# Reading a nanobody interface, one substitution at a time

The target is a STAS domain-containing protein from Sulfurimonas sp.

Target sequence: MLKIQRDYNDEYIVYKCMGSMNVNDLEKFESMIQEDIAKTYAFIFSFRYLHNIDADAVKFLHEVYVLGVNNACEMIISGLNMQVAIMIEVFRTDKLYTVKKNLIDAKEMLDSGYDEALYYS

Starting nanobody, numbered sequentially along the chain: QVQLQESGGGLVQTGGSLRLSCKASGRTFNIYSMAWSRQAPGKQREFVASIRWSSGRAYYSGSVKGRFTVSRDNAKETVYLQMNDLKPEDSAVYYCAAKVEEPEGGPDVIKLYWGRGTQVTVSS

Backbone model:
């Protein structure tokens, strides 16, 4: 069963995904994304506590990427365990999403894009 | 109602440069962010770059980082995409997007608008 905790700030939203992701979780997951997608510049999906993902859920992540691009959002995944990483790689999902090792690195990438040094030089 | 007009596309040789522009126009609105995406035939649309309007902070996809630069002109309500060191795989229709606040949309309502796109073709 998939559990999702949302953590908001002004610039991006973090979805901490926990448990298992399969076809039965996808309608609720999409509904949450649709609720948030107009309010943010970027999504970080943290999979640190995601134990497994099936093929239907990976195909859905492709649809989520398309939704994000169609809403001008940056789309990032992080915290892949070996099993989930293999699935992501087999379906070429890593060719779409920005992949980071962990949530800290994902946040730092987005936060460094907020460096205003260019504006004062 | 906001309208987006892209310009600057065309045919260019590998290693060359192009500069795309996109102007937002219409009735009263405040720009929240603007972005570029692209779509090649037979491929899905992909994110290229975006810029937050208030701060000017920019974000880039990995495939264009270091080669492309997004910038803005607040007074003209225009976003630019400077594309350097172009490659054949950069050939696509480039679309401009804008997230805007409209007073008639109510508080905290952001609307998304898309341009019609401009073709970029990079020859070998």
């Amino acid at each position: 069963m998939l559990k999702i905790q949302r953590d908001y700030n002004d610039e991006y939203i973090v979805y901490k995904c926990m448990g298992s992701m399969n076809v039965n979780d996808l309608e609720k997951f999409e509904s949450m994304i649709q609720e948030d997608i107009a309010k943010t510049y970027a999504f970080i999906f943290s999979f640190r506590y995601l134990h497994n993902i099936d093929a239907d859920a990976v195909k859905f992540l492709h649809e989520v990427y398309v939704l994000g691009v169609n809403n001008a959002c940056e789309m990032i995944i992080s915290g892949l365990n070996m099993q989930v990483a293999i699935m992501i790689e087999v379906f070429r999902t890593d060719k779409l999403y920005t992949v980071k090792k962990n949530l800290i690195d994902a946040k730092e990438m987005l936060d460094s894009g907020y460096d205003e040094a260019l504006y004062y030089s | 109602q906001v309208q987006l007009q892209e310009s600057g596309g065309g045919l260019v040789q590998t290693g060359g440069s192009l500069r795309l522009s996109c102007k937002a126009s219409g009735r009263t609105f405040n720009i929240y962010s603007m972005a570029w995406s692209r779509q090649a035939p037979g491929k899905q649309r992909e994110f290229v770059a975006s810029i937050r309007w208030s701060s000017g902070r920019a974000y880039y996809s990995g495939s264009v980082k270091g080669r492309f630069t997004v910038s803005r002109d607040n007074a003209k309500e225009t976003v630019y995409l400077q594309m350097n060191d172009l490659k054949p795989e950069d050939s696509a229709v480039y679309y401009c997007a804008a997230k805007v606040e409209e007073p008639e949309g109510g508080p905290d309502v952001i609307k998304l608008y898309w341009g019609r796109g401009t073709q970029v073709t990079v020859s070998s």

All structures and binding outcomes here are computer predictions, and none has been measured.

## Round 1: L112->F

The binder's L112, in CDR3, rests against the target's N71. What does L112->F do to that contact?

Result: The variant comes out behind the starting design in the prediction. It cannot be placed reliably on the target, perhaps because a rigid ring fits poorly where leucine sits. Leucine stays.

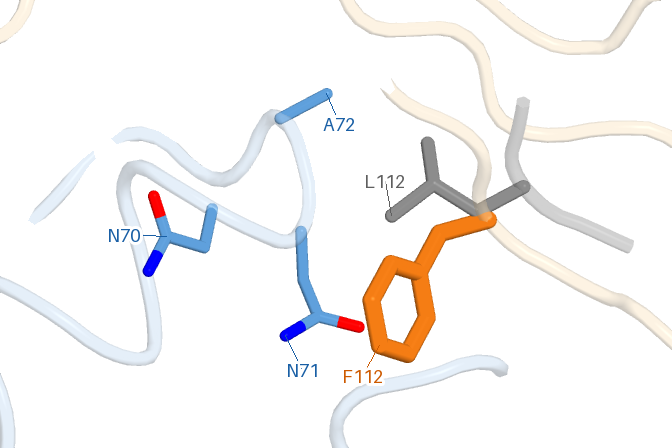
L112->F near target N70, N71 and A72, with the old side chain gray, the new one orange and target residues blue. Each close-up shows one of several predicted models, with close polar atoms joined by dashes; the text counts only contacts that most of the models share.

## Round 2: R57->K

In CDR2, the binder's R57 lies against target G113. Does it matter which positive side chain sits here, as in R57->K?

Result: Lysine comes out ahead in the prediction and enters the working design. It only grazes target S112 and Y114, but target E74 gains a hydrogen bond from binder S50, a salt bridge from R52 and contact with Y59. The slimmer side chain may let CDR2 settle around this acidic residue.

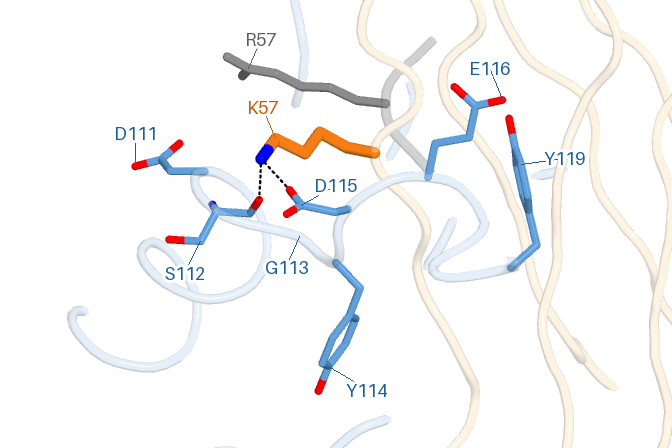
R57->K beside the target stretch from D111 to E116.

## Round 3: L112->G

Back at binder L112, next to target N71, what happens when L112->G removes the side chain?

Result: The prediction puts glycine behind the working design, so it is dropped. Its backbone hydrogen-bonds to target N71 and some contacts form elsewhere, but binder W114 loses its bond to the target's N70 backbone, and binder K99 loses contact with A72. With phenylalanine also behind, a medium-sized side chain seems to fit best.

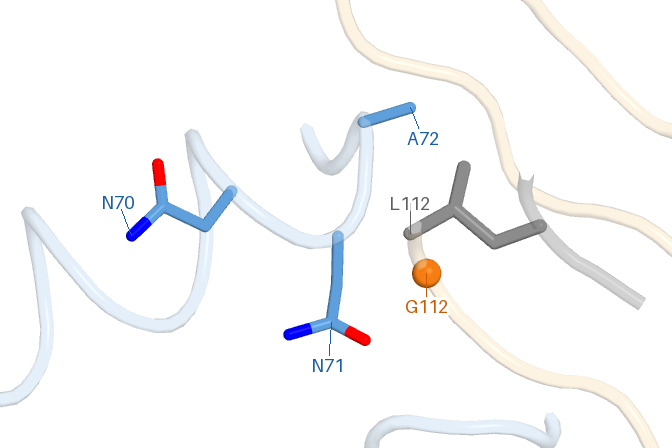
L112->G alongside target N70, N71 and A72.

## Round 4: I110->F

The binder's I110, in CDR3, just brushes target A38. How does the aromatic ring of I110->F fare?

Result: This substitution comes out ahead in the prediction and is kept. The ring lies along target A38, K39 and T40, while binder K99 gains contact with Y41 and a hydrogen bond to the A72 backbone. Covering more of this loop probably outweighs a new, close approach of like charges, binder D108 and target D10.

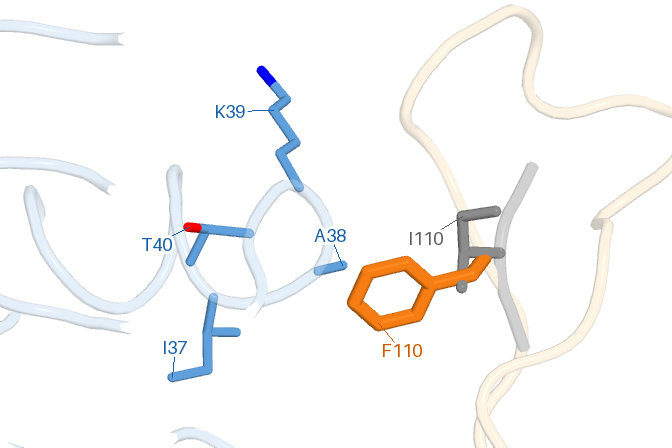
I110->F with target I37, A38, K39 and T40.

## Round 5: Y59->V

The binder's Y59, in CDR2, touches target E74, L110 and G113 and hydrogen-bonds to the L110 backbone. Can the compact side chain of Y59->V do the same job?

Result: Valine falls far behind in the prediction, and tyrosine remains. Valine still meets target E74 and L110, but neither reaches G113 nor makes the hydrogen bond. Binder S50 and R52 also lose their bonds to E74, suggesting that tyrosine supports its neighbours.

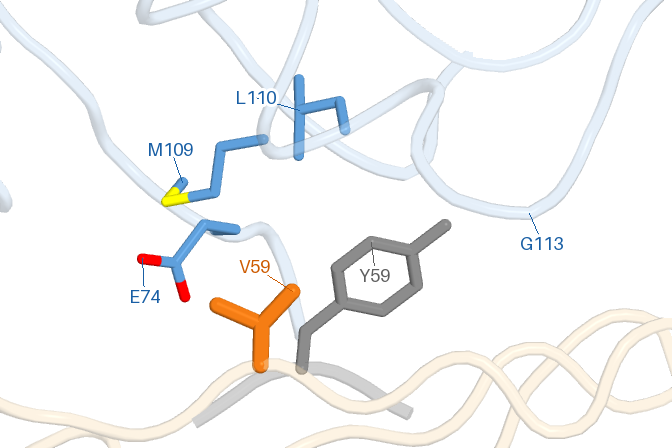
Y59->V among target E74, M109, L110 and G113.

## Round 6: R52->F

In CDR2, binder R52 forms salt bridges with target E11 and E74 and leans on Y41. What follows when R52->F exchanges charge for an aromatic ring?

Result: The variant comes out far behind in the prediction, with no dependable binding arrangement, and is discarded. A ring could in principle lie against target Y41, but it cannot pair with the glutamates, which likely explains the drop.

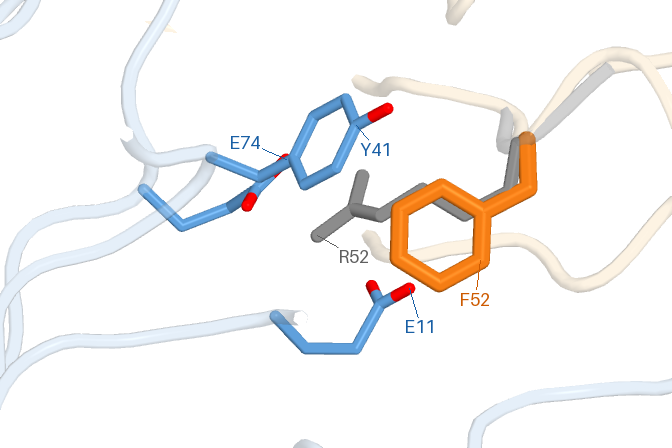
R52->F overlaid on the working design's pose, with target E11, Y41 and E74.

## Round 7: S50->K

The binder's S50, also in CDR2, hydrogen-bonds to target E74. How does S50->K, which offers that glutamate a positive charge, compare?

Result: Lysine lands far behind in the prediction, so serine stays. The complex has no trustworthy pose. The charges are complementary, but a long side chain may lack room in a space that serine already spans.

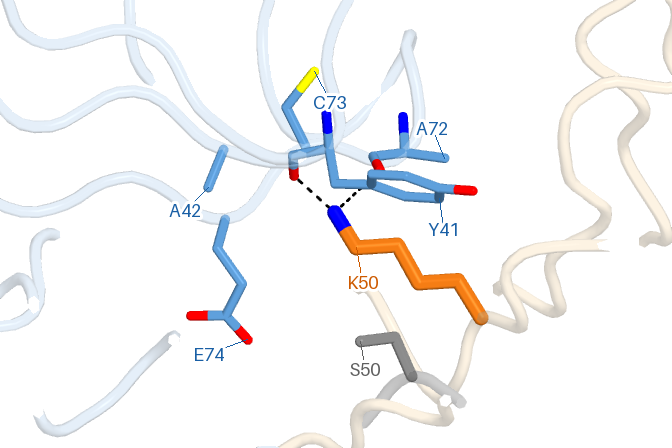
S50->K near target Y41, A72, C73 and E74.

## Round 8: Y59->N

Binder Y59 contacts target E74, L110 and G113, with a hydrogen bond to the L110 backbone. What about a small polar replacement, Y59->N?

Result: In the prediction, asparagine comes out behind and is not adopted. It touches target L110 and hydrogen-bonds to the M109 backbone, which may be why it loses less than valine. Binder Y32 and R52 find new hydrogen bonds, but the links from S50 and R52 to target E74 again disappear.

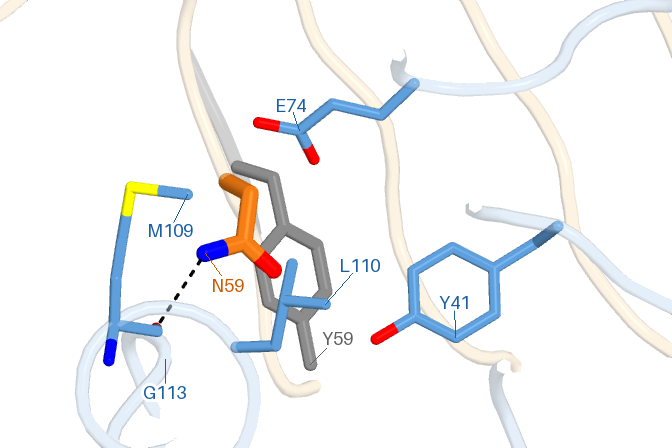
Y59->N with target Y41, E74, M109, L110 and G113.

## Round 9: A35->L

The binder's A35, in CDR1, makes only faint contact with target A72. What does the extra hydrophobic bulk of A35->L bring?

Result: The prediction leaves this variant far behind, without a convincing placement on the target. Alanine is retained. A light contact need not mean spare room, and leucine may crowd the interface or the binder's own side chains.

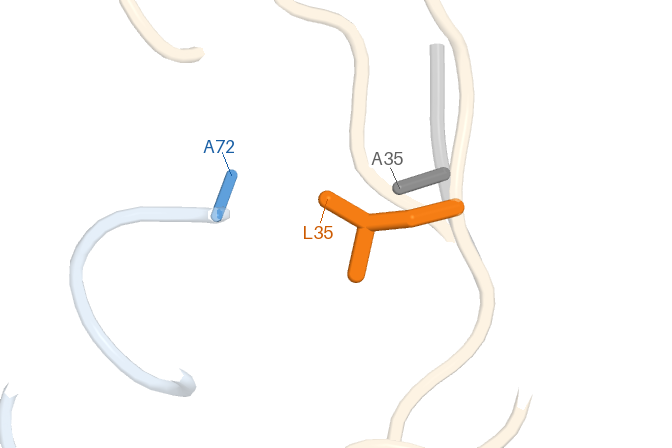
A35->L opposite target A72.

## Round 10: K57->S

In the current working design, binder K57 rests on target S112. Will the short, neutral side chain of K57->S serve here?

Result: Serine comes out far behind in the prediction, and lysine holds its place. No reliable complex emerges. The lost contact alone hardly explains so large a drop, though positive charge may matter near the target's acidic D111 and D115.

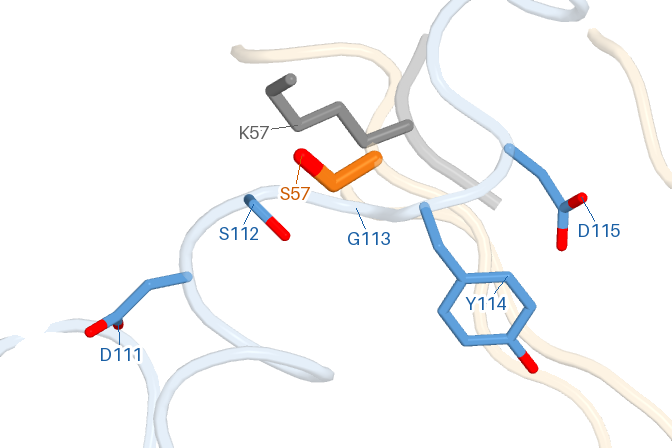
K57->S beside target residues D111 through D115.

## Round 11: K99->L

In CDR3, binder K99 hydrogen-bonds to the backbone of target T40, N71 and A72, and lies against Y41 and A72. How does the purely hydrophobic K99->L perform?

Result: Far behind is where the prediction puts leucine, and it is set aside. Its position on the target is uncertain. Lysine's amino group can donate hydrogen bonds to backbone carbonyls and leucine's side chain cannot, so the binder probably loses an anchor.

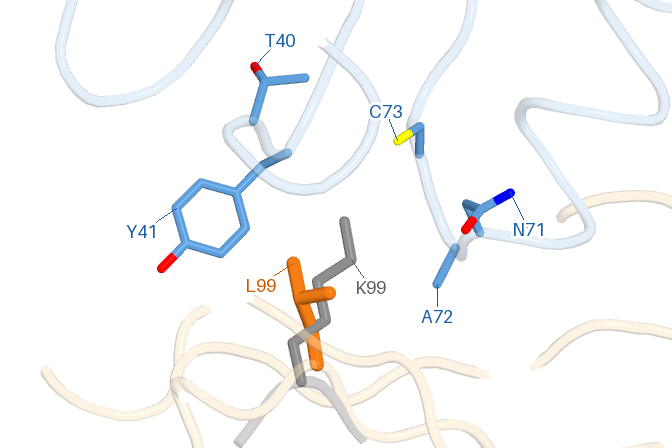
K99->L overlaid on the working design's pose, near target T40, Y41, N71 and A72.

## Round 12: K57->I

Consider binder K57 again, resting on target S112. Can a branched hydrophobic side chain, K57->I, take over that contact?

Result: Isoleucine comes out far behind in the prediction, with no well-defined pose, so lysine stays. Both neutral replacements fare poorly, while arginine and lysine each support a modelled complex. This position appears to want length, positive charge or both.

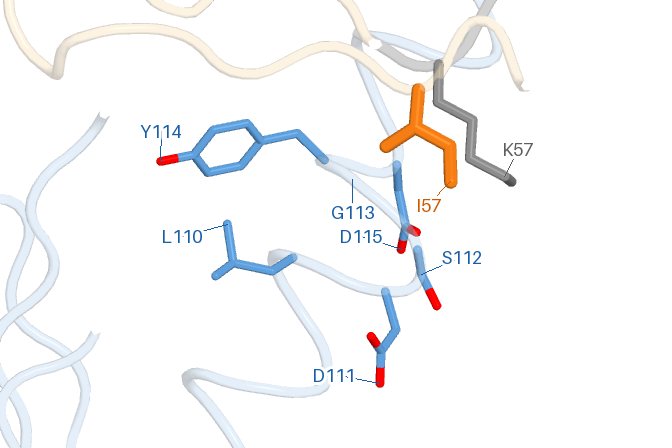
K57->I along target residues L110 through D115.

## Round 13: Y59->P

Binder Y59 spans target E74, L110 and G113 and bonds to the L110 backbone. What is the effect of Y59->P, which constrains the binder's main chain?

Result: The prediction places proline far behind, and the working design is unchanged. Proline only skims target E74 and L110. Binder F47 gains contact with target C73, but S50 and R52 release E74, and binder Y60 leaves target Y114. Beyond lacking tyrosine's reach, proline may distort the strand.

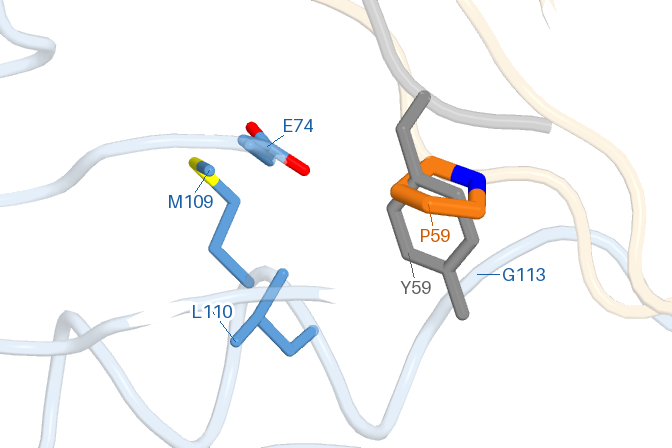
Y59->P facing target E74, M109, L110 and G113.

## Round 14: F110->W

The binder's F110 covers target A38, K39 and T40. How does this site respond to the still larger ring system of F110->W?

Result: Tryptophan comes out ahead in the prediction and is carried forward. It keeps those contacts and extends to target Y41, while binder D108 is no longer close to target D10. Broader coverage and reduced repulsion could both contribute.

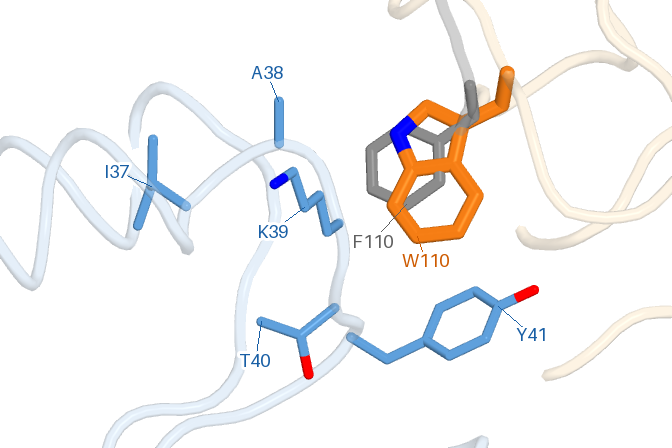
F110->W against target residues I37 through Y41.

## Round 15: Y59->L

Binder Y59 still touches target E74, L110 and G113 and hydrogen-bonds to the L110 backbone. Is leucine, through Y59->L, a match for it?

Result: Leucine comes out far behind in the prediction and is not kept. The binder shifts, leaving leucine in marginal contact with target Y41, E74 and L110. Despite some new contacts from binder R52 and K57, binder K65 loses target Y114. Every replacement at 59 breaks the salt bridge from R52 to target E74, so tyrosine likely helps hold this region in register.

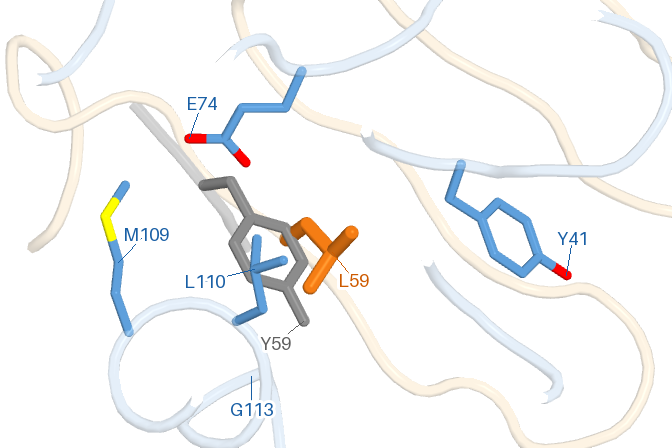
Y59->L with target Y41, E74, M109, L110 and G113.

## Round 16: A58->L

The binder's A58, in CDR2, forms a backbone-to-backbone hydrogen bond with target Y114. What does a larger side chain, A58->L, change?

Result: The two designs come out about level in the prediction, so alanine remains. The backbone bonding extends to target D115, leucine meets D115, E116 and A117, and other binder residues reach A117. Binder K65, however, loses its hydrogen bond to target Y114. The gains may be offset, or simply worth little.

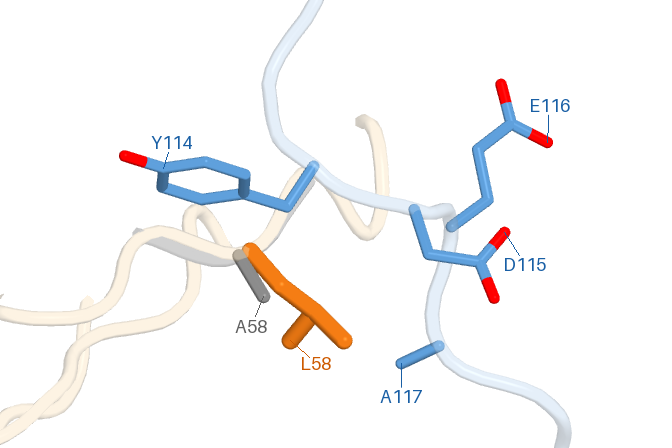
A58->L beside target Y114, D115, E116 and A117.

## Round 17: S33->A

In CDR1, binder S33 sits against target Y41. Does removing its hydroxyl with S33->A make a difference?

Result: Alanine comes out roughly even in the prediction, and serine is left in place. The contact with target Y41 persists, suggesting that it depends little on the hydroxyl.

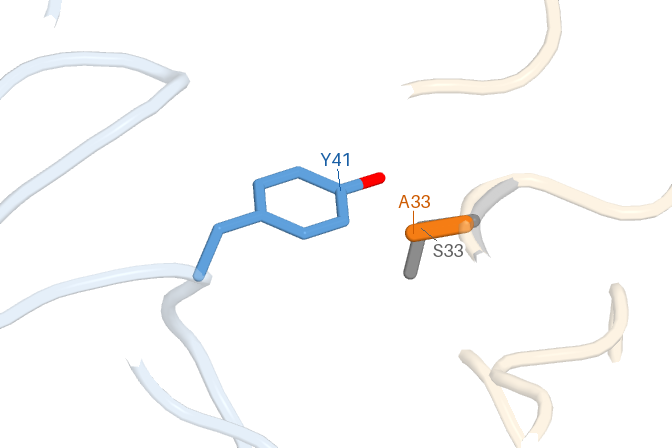
S33->A next to target Y41.

## Round 18: G56->A

The binder's G56, in CDR2, lightly touches target Y114. What comes of adding a methyl group with G56->A?

Result: The prediction puts the variant neither clearly ahead nor behind, and glycine stays. Alanine contacts target E116 and forms a backbone-to-backbone hydrogen bond with it. As at position 58, extra contact with this stretch seems to add little.

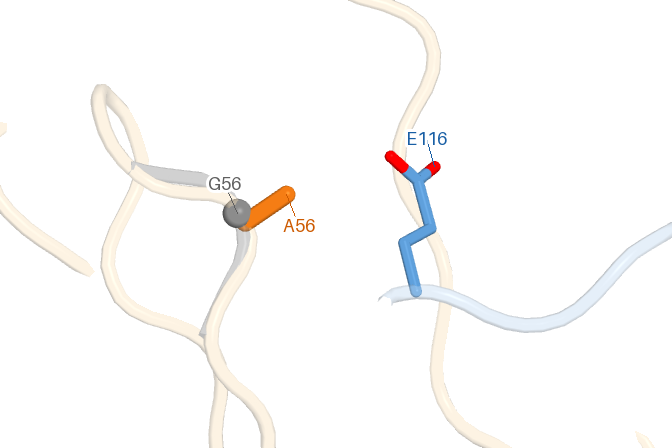
G56->A near target E116.

## What this target wants from a binder

The best design comes from round 14 and carries R57->K and I110->W, the latter reached by way of phenylalanine. It comes out far ahead of the starting nanobody in the prediction, with a confidently modelled interface.

Final sequence: QVQLQESGGGLVQTGGSLRLSCKASGRTFNIYSMAWSRQAPGKQREFVASIRWSSGKAYYSGSVKGRFTVSRDNAKETVYLQMNDLKPEDSAVYYCAAKVEEPEGGPDVWKLYWGRGTQVTVSS

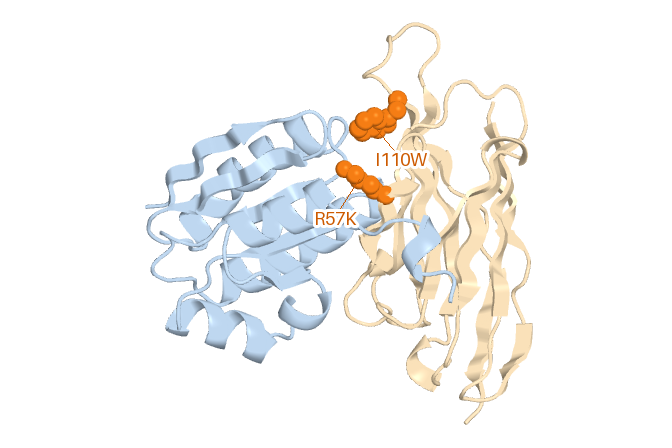
The final complex, with the target pale blue, the binder pale orange and side chains that differ from the start shown as orange spheres.

In CDR2, the predictions favor a network around the target's E74. Binder S50 supplies a small hydrogen-bonding side chain, R52 a positive charge shared with target E11, and Y59 an aromatic ring whose hydroxyl can reach the target's L110 backbone. At binder position 57, lysine does best among the residues tried.

In CDR3, they favor lysine at 99 to bond with the target's backbone, a large aromatic at 110 to cover target A38 through Y41, and medium-sized leucine at 112 against target N71. Framework residues also contribute modelled contacts, including binder F47 with target Y65 and E74, and binder W114 with target N70, though no substitution tests them.

Binder positions 33, 56 and 58 tolerate the changes tried without a clear gain. The predictions argue against bulk at 35 and 50, neutral replacements at 52, 57 and 99, smaller side chains at 59, and either glycine or phenylalanine at 112.